The target is the cyanophage baseplate Pam3 plug gp18 domain-containing protein.

Target sequence: MTIEEIPLTADNQQFSITLAGTTWQVRILWRGSCWVMDLQDERGEALVSGLPLVTGVDLLAQYAWLQPGIKLIVVCDANGQDYPTQTDLGSSSHLVVITE

Starting nanobody, numbered sequentially rather than by an antibody scheme: QLQLQESGPGLVKPSETLSLTCTVSGGSVSSGGTIWGWIRQPPGKGLEWIGHIFNKGKTLYEPSLENRVTISVDTSKNQFSLKLSSVTAADTAVYYCARYSIKDKSDHRGQGTLVTVSS

Folding the sequences together gives this model.
């Protein structure tokens, strides 16, 4: 089991990442009140749209049918913070991968 | 320097609750950007993830254990703990507490403690 941070910035961004042998196309967007994530598979098929970045859950828990081989969690440095702010994504709020 | 030490009973009877404590020294369980967790290794098997606690109360558990597991933090004693209810012989393992620091990109694991579930 490994734990790694996906490095983000406080900007709208899109990138490819390979996790547990699977390549994901990731888009992170600020939606005025929260950050959201869109996922595509390696062939460009949309898998998830508008997934809010919030703490306290595996972001992929309701998508177990994808069998992603990973868990995605959000961790905020400040105690009691439930989601990243517009400016703290990538600095004091983190997207973390747990790989089995 | 940061050290993690597991403590608790080495023998637990079937159907009872396994209870372990991890004492943290050289660091604080209250540190931001830190994920605290429990892992186990059953005899002759690989490491199995049990769960994590982060943001001083947010938890994530292995789905097959979710109904039986609780991880909590005691900031006054600088400790975090594992409770696993309704144990069977299948829960016999070496249990490790662990820490991952996001900022430092570092992980630490305790020495491990054997817990045997037997009548």
């Amino acid at each position: 089991m490994t734990i790694e941070e996906i490095p983000l910035t406080a900007d709208n961004q899109q990138f490819s990442i390979t996790l547990a042998g699977t390549t994901w196309q990731v888009r992170i967007l600020w939606r005025g009140s929260c950050w959201v994530m869109d996922l595509q598979d390696e062939r460009g098929e949309a898998l998830v749209s508008g997934l809010p970045l919030v703490t306290g859950v595996d972001l992929l828990a309701q998508y177990a049918w994808l069998q992603p081989g990973i868990k995605l969690i959000v961790v905020c440095d400040a105690n009691g913070q439930d989601y990243p702010t517009q400016t703290d994504l990538g600095s004091s709020s983190h997207l973390v991968v747990i790989t089995e | 320097q940061l050290q993690l030490q597991e403590s608790g009973p080495g023998l637990v009877k079937p159907s009872e609750t396994l209870s372990l404590t991890c004492t943290v020294s050289g660091g604080s369980v209250s540190s931001g950007g830190t994920i605290w967790g429990w892992i186990r290794q059953p005899p002759g098997k690989g490491l199995e993830w049990i769960g994590h606690i982060f943001n001083k109360g947010k938890t994530l558990y292995e789905p097959s254990l979710e109904n039986r597991v609780t991880i909590s933090v005691d900031t006054s004693k600088n400790q975090f703990s594992l409770k696993l209810s309704s144990v069977t012989a299948a829960d016999t393992a070496v249990y490790y507490c662990a820490r991952y620091s996001i900022k430092d990109k570092s992980d630490h694991r305790g020495q491990g403690t054997l817990v045997t579930v037997s009548s």

Every structure and effect below comes from comparing computed models of the interface, and none has been measured.

## Variant 1: Y100L

Y100L replaces the binder's CDR3 tyrosine, which rests against target Ile3 and hydrogen-bonds to its backbone. Applied to the starting nanobody, our first working design, the substitution is predicted to disfavor binding and is dropped. The variant cannot be placed reliably on the target, but leucine lacks both the ring and the hydroxyl, and either loss could matter.

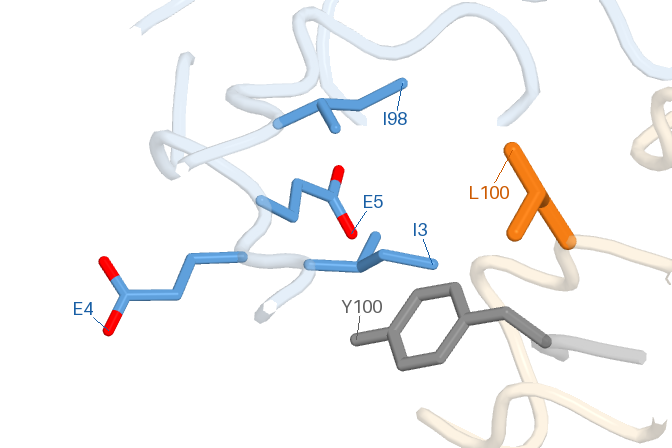
Y100L beside target Ile3, Glu4 and Glu5, with the old side chain gray, the new one orange and target residues blue. In every panel, a dashed line is a polar contact in that particular model; only those that persist from model to model count as bonds in the text.

## Variant 2: F54E, T59V, I102V

Binder Phe54 lies against target Gly56 and Ile73, Thr59 grazes target Gly56, and Ile102 meets target Glu5, Val75, His94 and Val96. The model estimates that these substitutions leave binding about the same, so the working design stays.

The new Glu54 hydrogen-bonds to the backbone of target Gly56, while Val102 keeps only target His94. Elsewhere, the binder gains a contact with target Val57 and loses those with Asn79 and Gln81. Gains and losses may simply cancel.

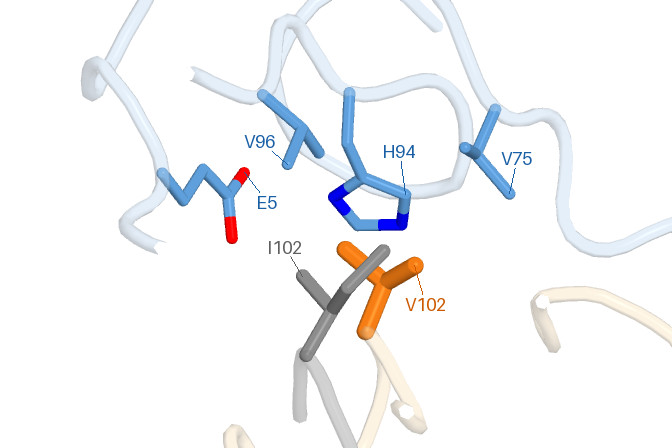
I102V with target Glu5, Val75, His94 and Val96.

## Variant 3: S30G, T59P, Y100S, I102L

Binder Ser30 and Thr59 only brush target Asn79 and Gly56, respectively, whereas Tyr100 and Ile102 supply the CDR3 contacts described above. When introduced together, the substitutions are expected to impair binding and are discarded. No dependable pose emerges. Losing Tyr100 is a plausible cause given variant 1, although glycine and proline could also disturb the loops.

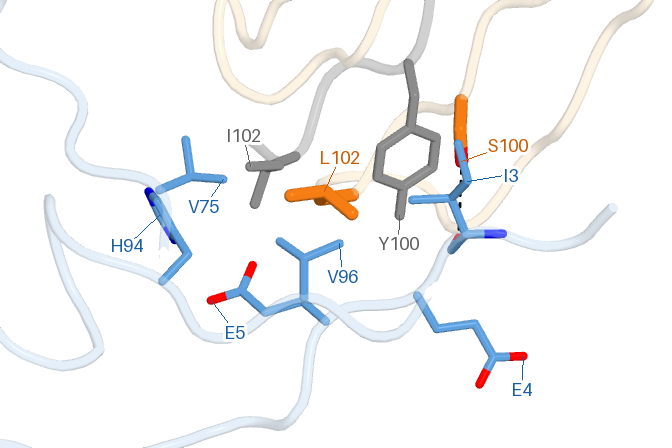
I102L and Y100S near target Ile3, Glu5, Val75 and His94.

## Variant 4: G33Y

Binder Gly33, in CDR1, makes a backbone hydrogen bond to target Asp77. Applied to the working design, G33Y disfavors predicted binding and is not kept. Its contacts are uncertain, but a large ring may not fit where the loop comes so close to the target.

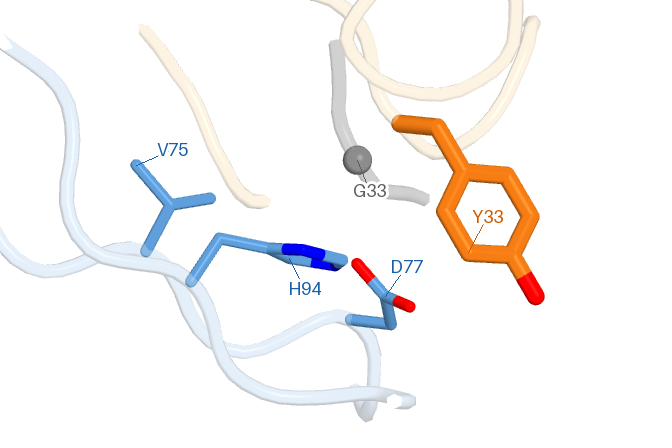
G33Y with target Val75, Asp77 and His94.

## Variant 5: G32V, G33P, F54A, L60Q

Binder Gly32 skims target Asp77, to which Gly33 hydrogen-bonds. In CDR2, Phe54 covers target Gly56 and Ile73, and Leu60 touches target Asp58. The model estimates that this set diminishes binding, so it is dropped. The pose is unresolved. A stiffer CDR1 and less hydrophobic surface on CDR2 could both contribute.

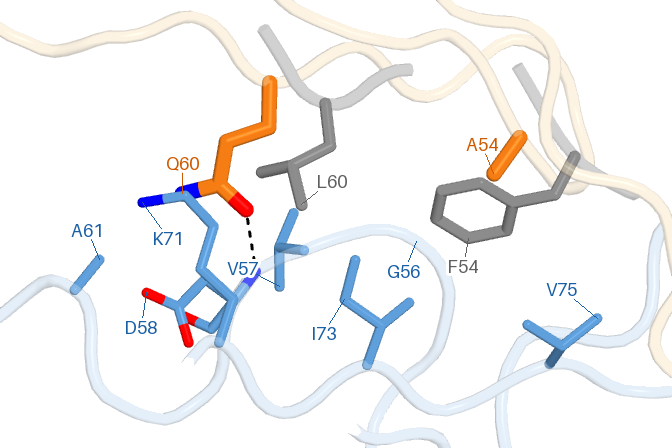
L60Q and F54A near target Gly56, Asp58 and Ile73.

## Variant 6: N55H

Binder Asn55, in CDR2, hydrogen-bonds to the target backbone at Cys76 and Gln81. When introduced into this binder, N55H is predicted to impair binding, and asparagine stays. Without a trustworthy pose, one can only infer that the bulkier histidine ring fits poorly where the compact amide meets the backbone.

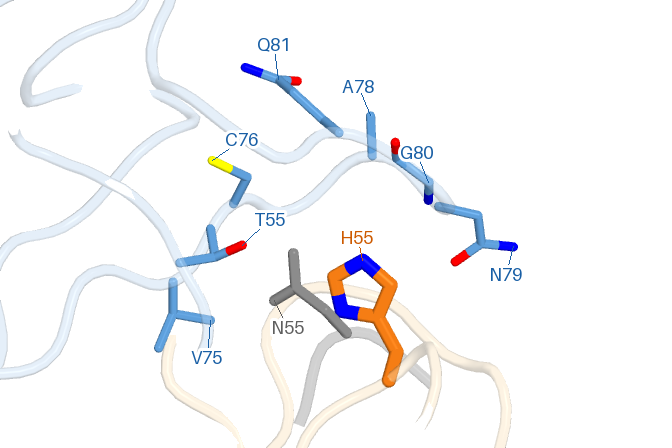
N55H with target Cys76, Asn79 and Gln81.

## Variant 7: F54Y, L60W, I102Q

This variant enlarges binder Phe54, next to target Gly56 and Ile73, and binder Leu60, next to target Asp58. It also puts a polar amide in place of Ile102, whose target partners include Val75 and Val96. Applied to the working design, the combination is computed to disfavor binding and is set aside. The model settles on no clear pose, so crowding and lost hydrophobic contact cannot be told apart.

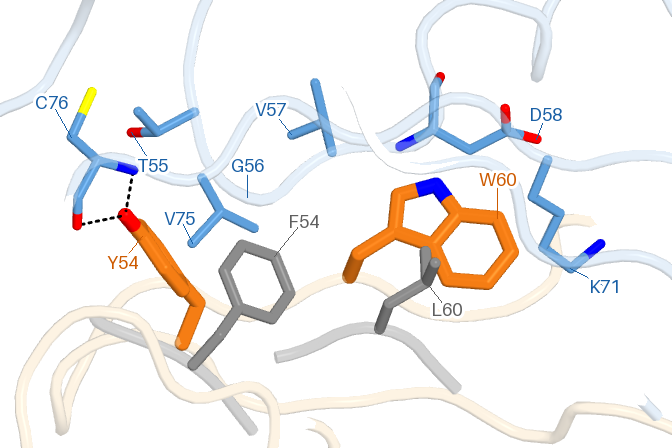
F54Y and L60W near target Gly56, Asp58, Lys71 and Val75.

## Variant 8: L60I

L60I moves the branch point of the binder side chain that touches target Asp58. Estimated binding is essentially unchanged, and leucine stays. The placement is uncertain, though a neutral result is reasonable for residues so alike in size and hydrophobicity.

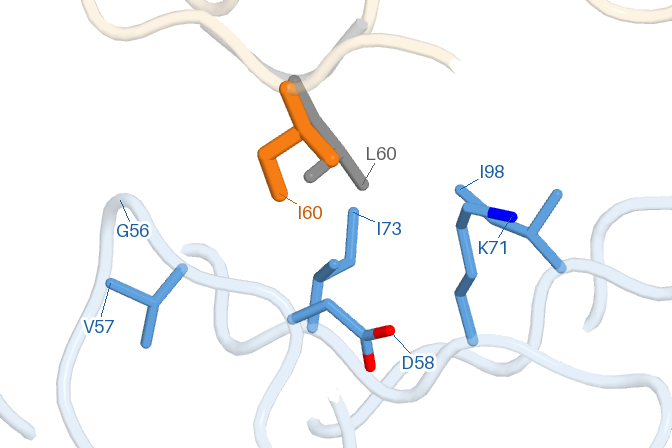
L60I with target Val57, Asp58, Lys71 and Ile73.

## Variant 9: K56Q, K58H, I102L

Binder Lys56 contacts target Asn79, while Lys58 lies along target Thr55 and Gly56 and forms a salt bridge with target Asp82. Binder Ile102 sits on the patch around target His94. Introduced together, the substitutions have no appreciable effect on predicted binding and are not retained.

The new His58 trades the salt bridge for a hydrogen bond to target Thr55, and Gln56 only grazes target Asn79. Leu102 lets go of target Glu5, which now pairs with binder Lys105, and binder Asn55 loses its bond to target Gln81. This looks like another even exchange.

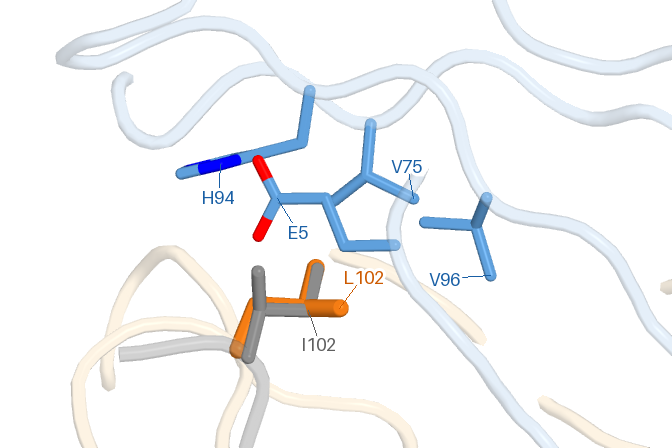
I102L with target Glu5, Val75, His94 and Val96.

## Variant 10: G33S, F54V, N55S

Binder Gly33 bonds to target Asp77, Phe54 meets target Gly56 and Ile73, and Asn55 bonds to the target backbone at Cys76 and Gln81. Applied to the working design, the set is binding-neutral in the model and is not adopted. There is no reliable pose to explain why. Small serines may be easier to accommodate than the rings tried at binder positions 33 and 55.

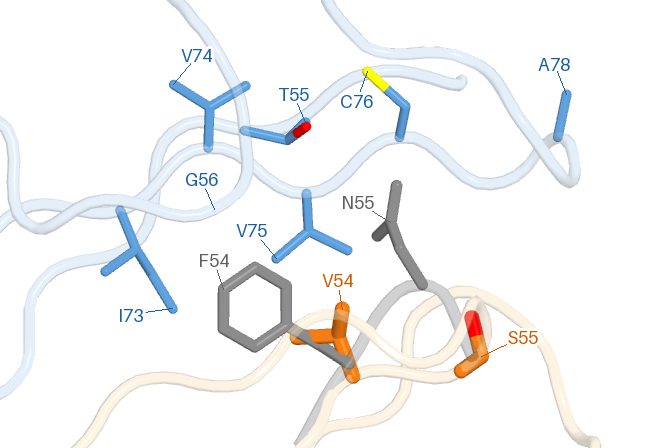
N55S and F54V near target Gly56, Ile73 and Cys76.

## Variant 11: Y100T

Y100T puts a short, hydroxyl-bearing side chain in place of the binder tyrosine that engages target Ile3. The model estimates diminished binding, so Tyr100 stays. The new contacts are unclear. Since neither leucine nor threonine stands in for it, tyrosine's reach and broad ring probably matter.

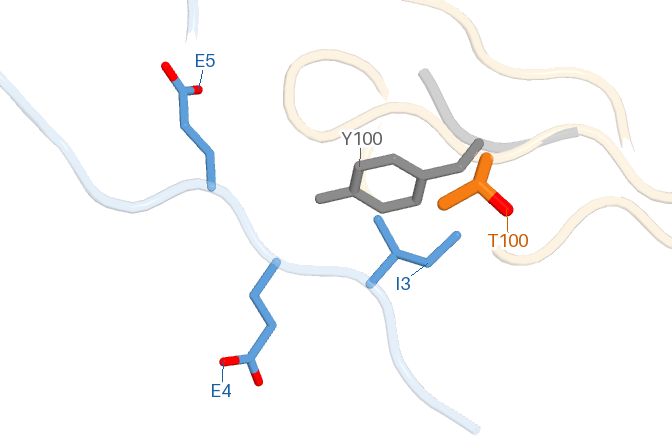
Y100T laid onto the earlier design's pose, with target Ile3, Glu4 and Glu5.

## Variant 12: G57K, K58Q, L60F

In the binder's CDR2, Gly57 has no consistent partner, Lys58 contacts target Thr55, Gly56 and Asp82, and Leu60 touches target Asp58. When introduced into this binder, the substitutions greatly improve predicted binding, and this becomes the working design.

The pose shifts. The new Phe60 nestles among target Val57, Asp58, Lys71 and Ile73, Gln58 hydrogen-bonds to the backbone of target Cys76, and Lys57 brushes target Asn79. In the binder framework, Leu47 gains target Met1, and Trp49 gains target Ile3 and Ile98. Binder Phe54 moves from target Gly56 and Ile73 to Val75, which binder Ile35 leaves for target Val96.

Broader hydrophobic burial plausibly outweighs the lost salt bridge, though no single substitution can take the credit.

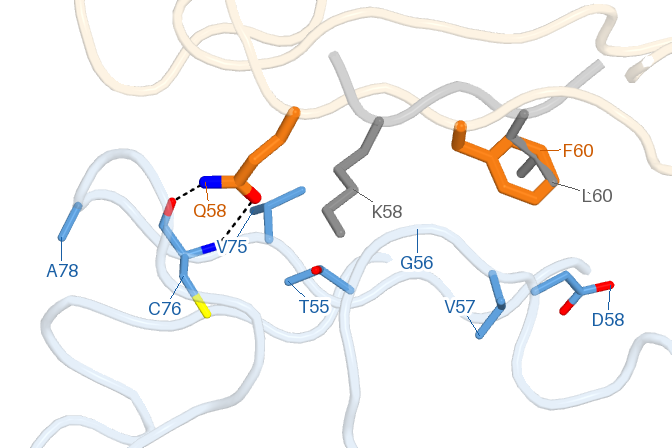
K58Q and L60F with target Val57, Asp58 and Cys76.

## Variant 13: I35V, K57R, F60L, Y100R

Binder Ile35 now touches target Val96, Lys57 skims target Asn79, and Phe60 fills the patch by target Ile73. Binder Tyr100 lies along target Ile3 and Glu4 and bonds to the Glu5 backbone. Applied to the working design, this set strongly disfavors modelled binding and is rejected. No convincing pose remains. Removing both aromatic contacts is a likely cause, but it is not tested separately.

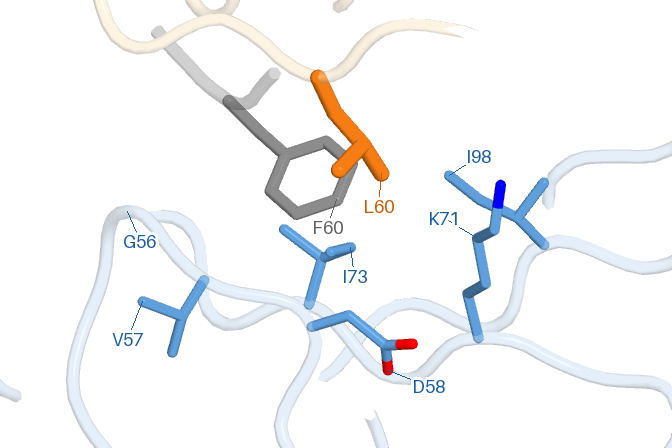
F60L with target Val57, Asp58, Lys71 and Ile73.

## Variant 14: H52M, N55L, K57L, Y100G

Binder His52 rests on target Ile73, Asn55 now bonds to the backbone of target Asp77, Lys57 grazes target Asn79, and Tyr100 holds the target's N-terminal strand. The model estimates sharply diminished binding, and the working design stays. The complex is too uncertain to read contacts from. Deleting the Tyr100 side chain fits the earlier losses there, and the CDR2 changes may add to the cost.

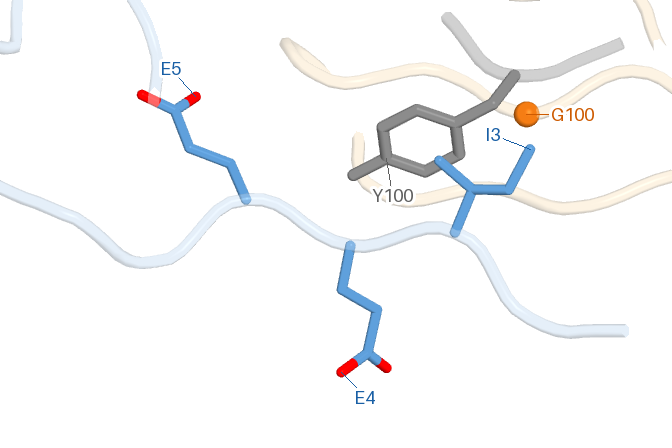
Y100G with target Ile3, Glu4 and Glu5.

## Variant 15: F54Y

F54Y adds a hydroxyl to the binder ring that lies against target Val75. Introduced alone, it improves predicted binding and is carried forward.

Tyr54 keeps that contact and adds a hydrogen bond to target Asp77. The likely benefit is that the hydroxyl reaches a polar partner without sacrificing any packing. The same substitution appears in variant 7, but with other changes and before the pose shift, so that result says little about tyrosine here.

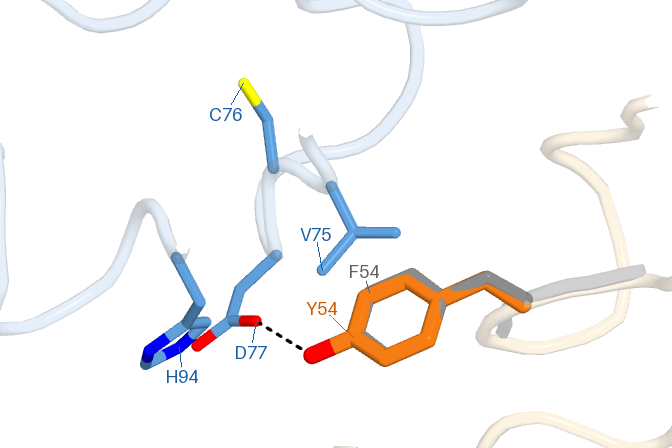
F54Y with target Val75, Cys76 and Asp77.

## Variant 16: G33S, K56G, D104E, D107Q

In the current pose, binder Gly33, Lys56 and Asp104 have no lasting target contacts, and Asp107 in CDR3 only just reaches target Thr2 and Ile3. Applied to the working design, the substitutions are predicted to favor binding, and all four are kept.

The new Ser33 hydrogen-bonds to target Asp77, while Gln107 leans on target Thr2 and bonds to the Ile3 backbone. Binder Gly56 and Glu104 make no steady contact. Binder Gln58 settles against target Cys76, and Asn55 loses its backbone bond. Glutamine is longer than aspartate and can donate hydrogen bonds, which may suit the target strand, though its contribution is not isolated.

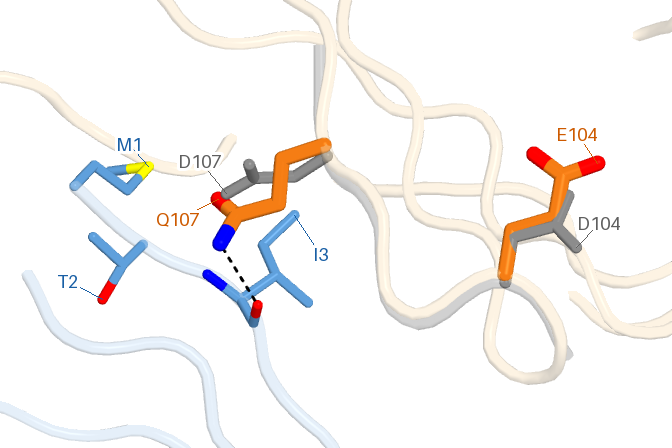
D107Q and D104E with target Met1, Thr2 and Ile3.

## Variant 17: Y54R

Binder Tyr54 covers target Val75 and Cys76 and bonds to Asp77. The model estimates that Y54R greatly diminishes binding, so tyrosine stays. Arginine could in principle pair with the aspartate, but no credible pose supports that. A long, flexible, charged side chain probably suits this partly hydrophobic site poorly.

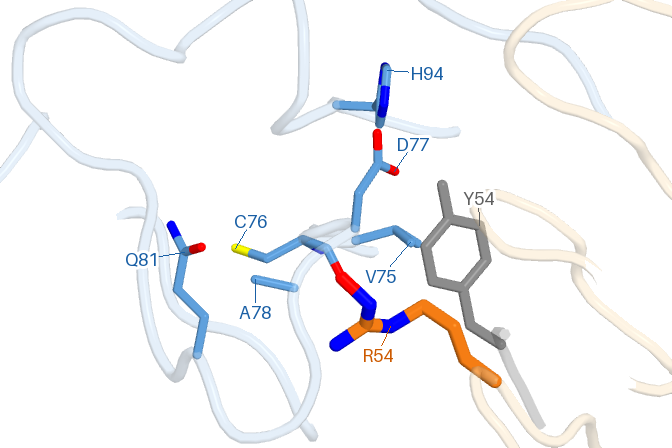
Y54R with target Val75, Cys76 and Asp77.

## Variant 18: S33A

S33A removes the hydroxyl from binder Ser33, which hydrogen-bonds to target Asp77. When introduced into this binder, it has little effect on predicted binding, and serine stays. Ala33 only brushes target Asp77, and binder Gln58 loses its packing against target Cys76. The serine's bond thus seems dispensable and is unlikely to explain the gain in variant 16.

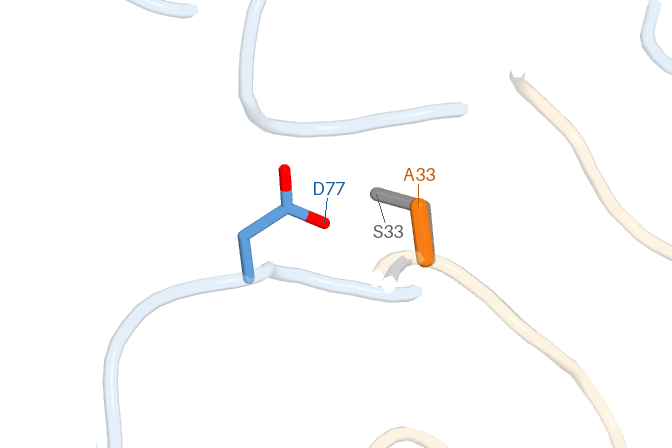
S33A with target Asp77.

## Variant 19: Y54F, Q58Y, I102L, Q107D

Binder Tyr54 engages target Val75 through Asp77, Gln58 bonds to target Cys76, Ile102 touches target His94, and Gln107 holds target Thr2 and Ile3. Applied to the working design, the set strongly disfavors predicted binding and is dropped.

The binder shifts, bringing Phe54 against target Ile3, Ile73, Val75 and Ile98, and Tyr58 against target Gly56 through Asp58 and Ile73. Leu102 adds target Val96, and binder Asn55 and Tyr100 find new backbone partners. However, binder Asp107 disengages, Ile35 loses target Val96, and framework Ile39 and Leu47 lose target Met1. The new contacts apparently cannot replace that packing and the hydrogen bonds from binder positions 54, 58 and 107.

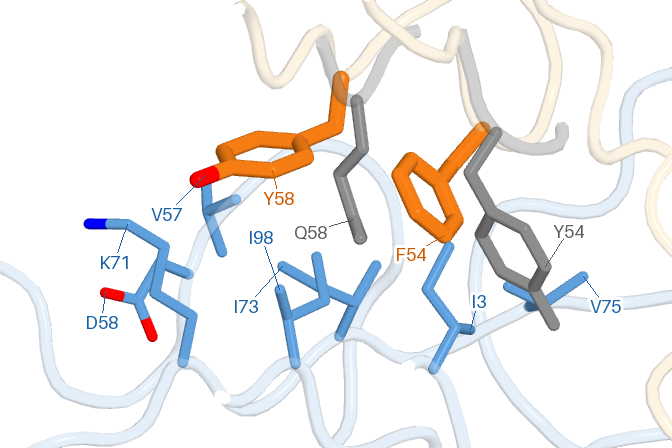
Q58Y and Y54F, with the old binder laid onto the new pose, near target Ile3, Val57, Ile73 and Val75.

## What this target wants

The best design overall is variant 16, which carries G33S, F54Y, K56G, G57K, K58Q, L60F, D104E and D107Q. It is predicted to bind far better than the start, with a confidently modelled interface.

Final sequence: QLQLQESGPGLVKPSETLSLTCTVSGGSVSSGSTIWGWIRQPPGKGLEWIGHIYNGKQTFYEPSLENRVTISVDTSKNQFSLKLSSVTAADTAVYYCARYSIKEKSQHRGQGTLVTVSS

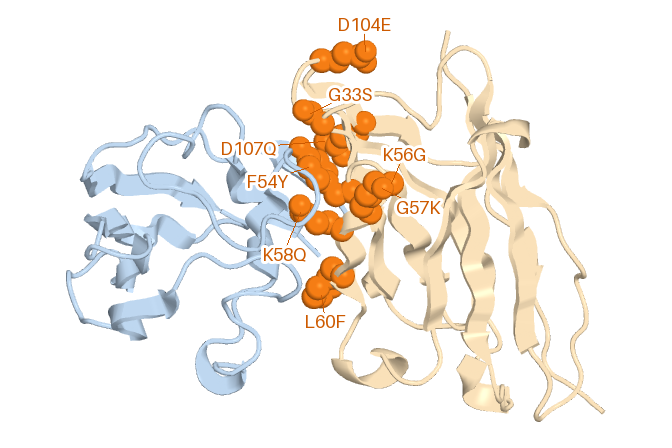
The final complex, with the target pale blue, the binder pale orange and side chains that differ from the start as orange spheres.

The predictions favor aromatic side chains spread across the target's strands. Binder Tyr100 lies along target Ile3 to Glu5, and every variant replacing it fares worse. Binder Tyr54 combines packing on target Val75 with a hydrogen bond to Asp77. Single substitutions support both choices, whereas Phe60, by target Val57, Lys71 and Ile73, is supported only in combination.

Around these rings, the favored design uses neutral amides, Gln58 and Gln107, to bond to the target backbone at Cys76 and Ile3, again on evidence from combined changes. Its framework also takes part: Ile39, Leu47 and Trp49 gather around target Met1, and Glu62 pairs with target Lys71. Binder position 33 accepts a small residue, either serine or alanine.

The predictions argue against replacing Tyr100, putting arginine at binder position 54, or trading the hydrogen-bonding side chains together for extra packing. In the starting pose, they also disfavor tyrosine at binder position 33 and histidine at 55.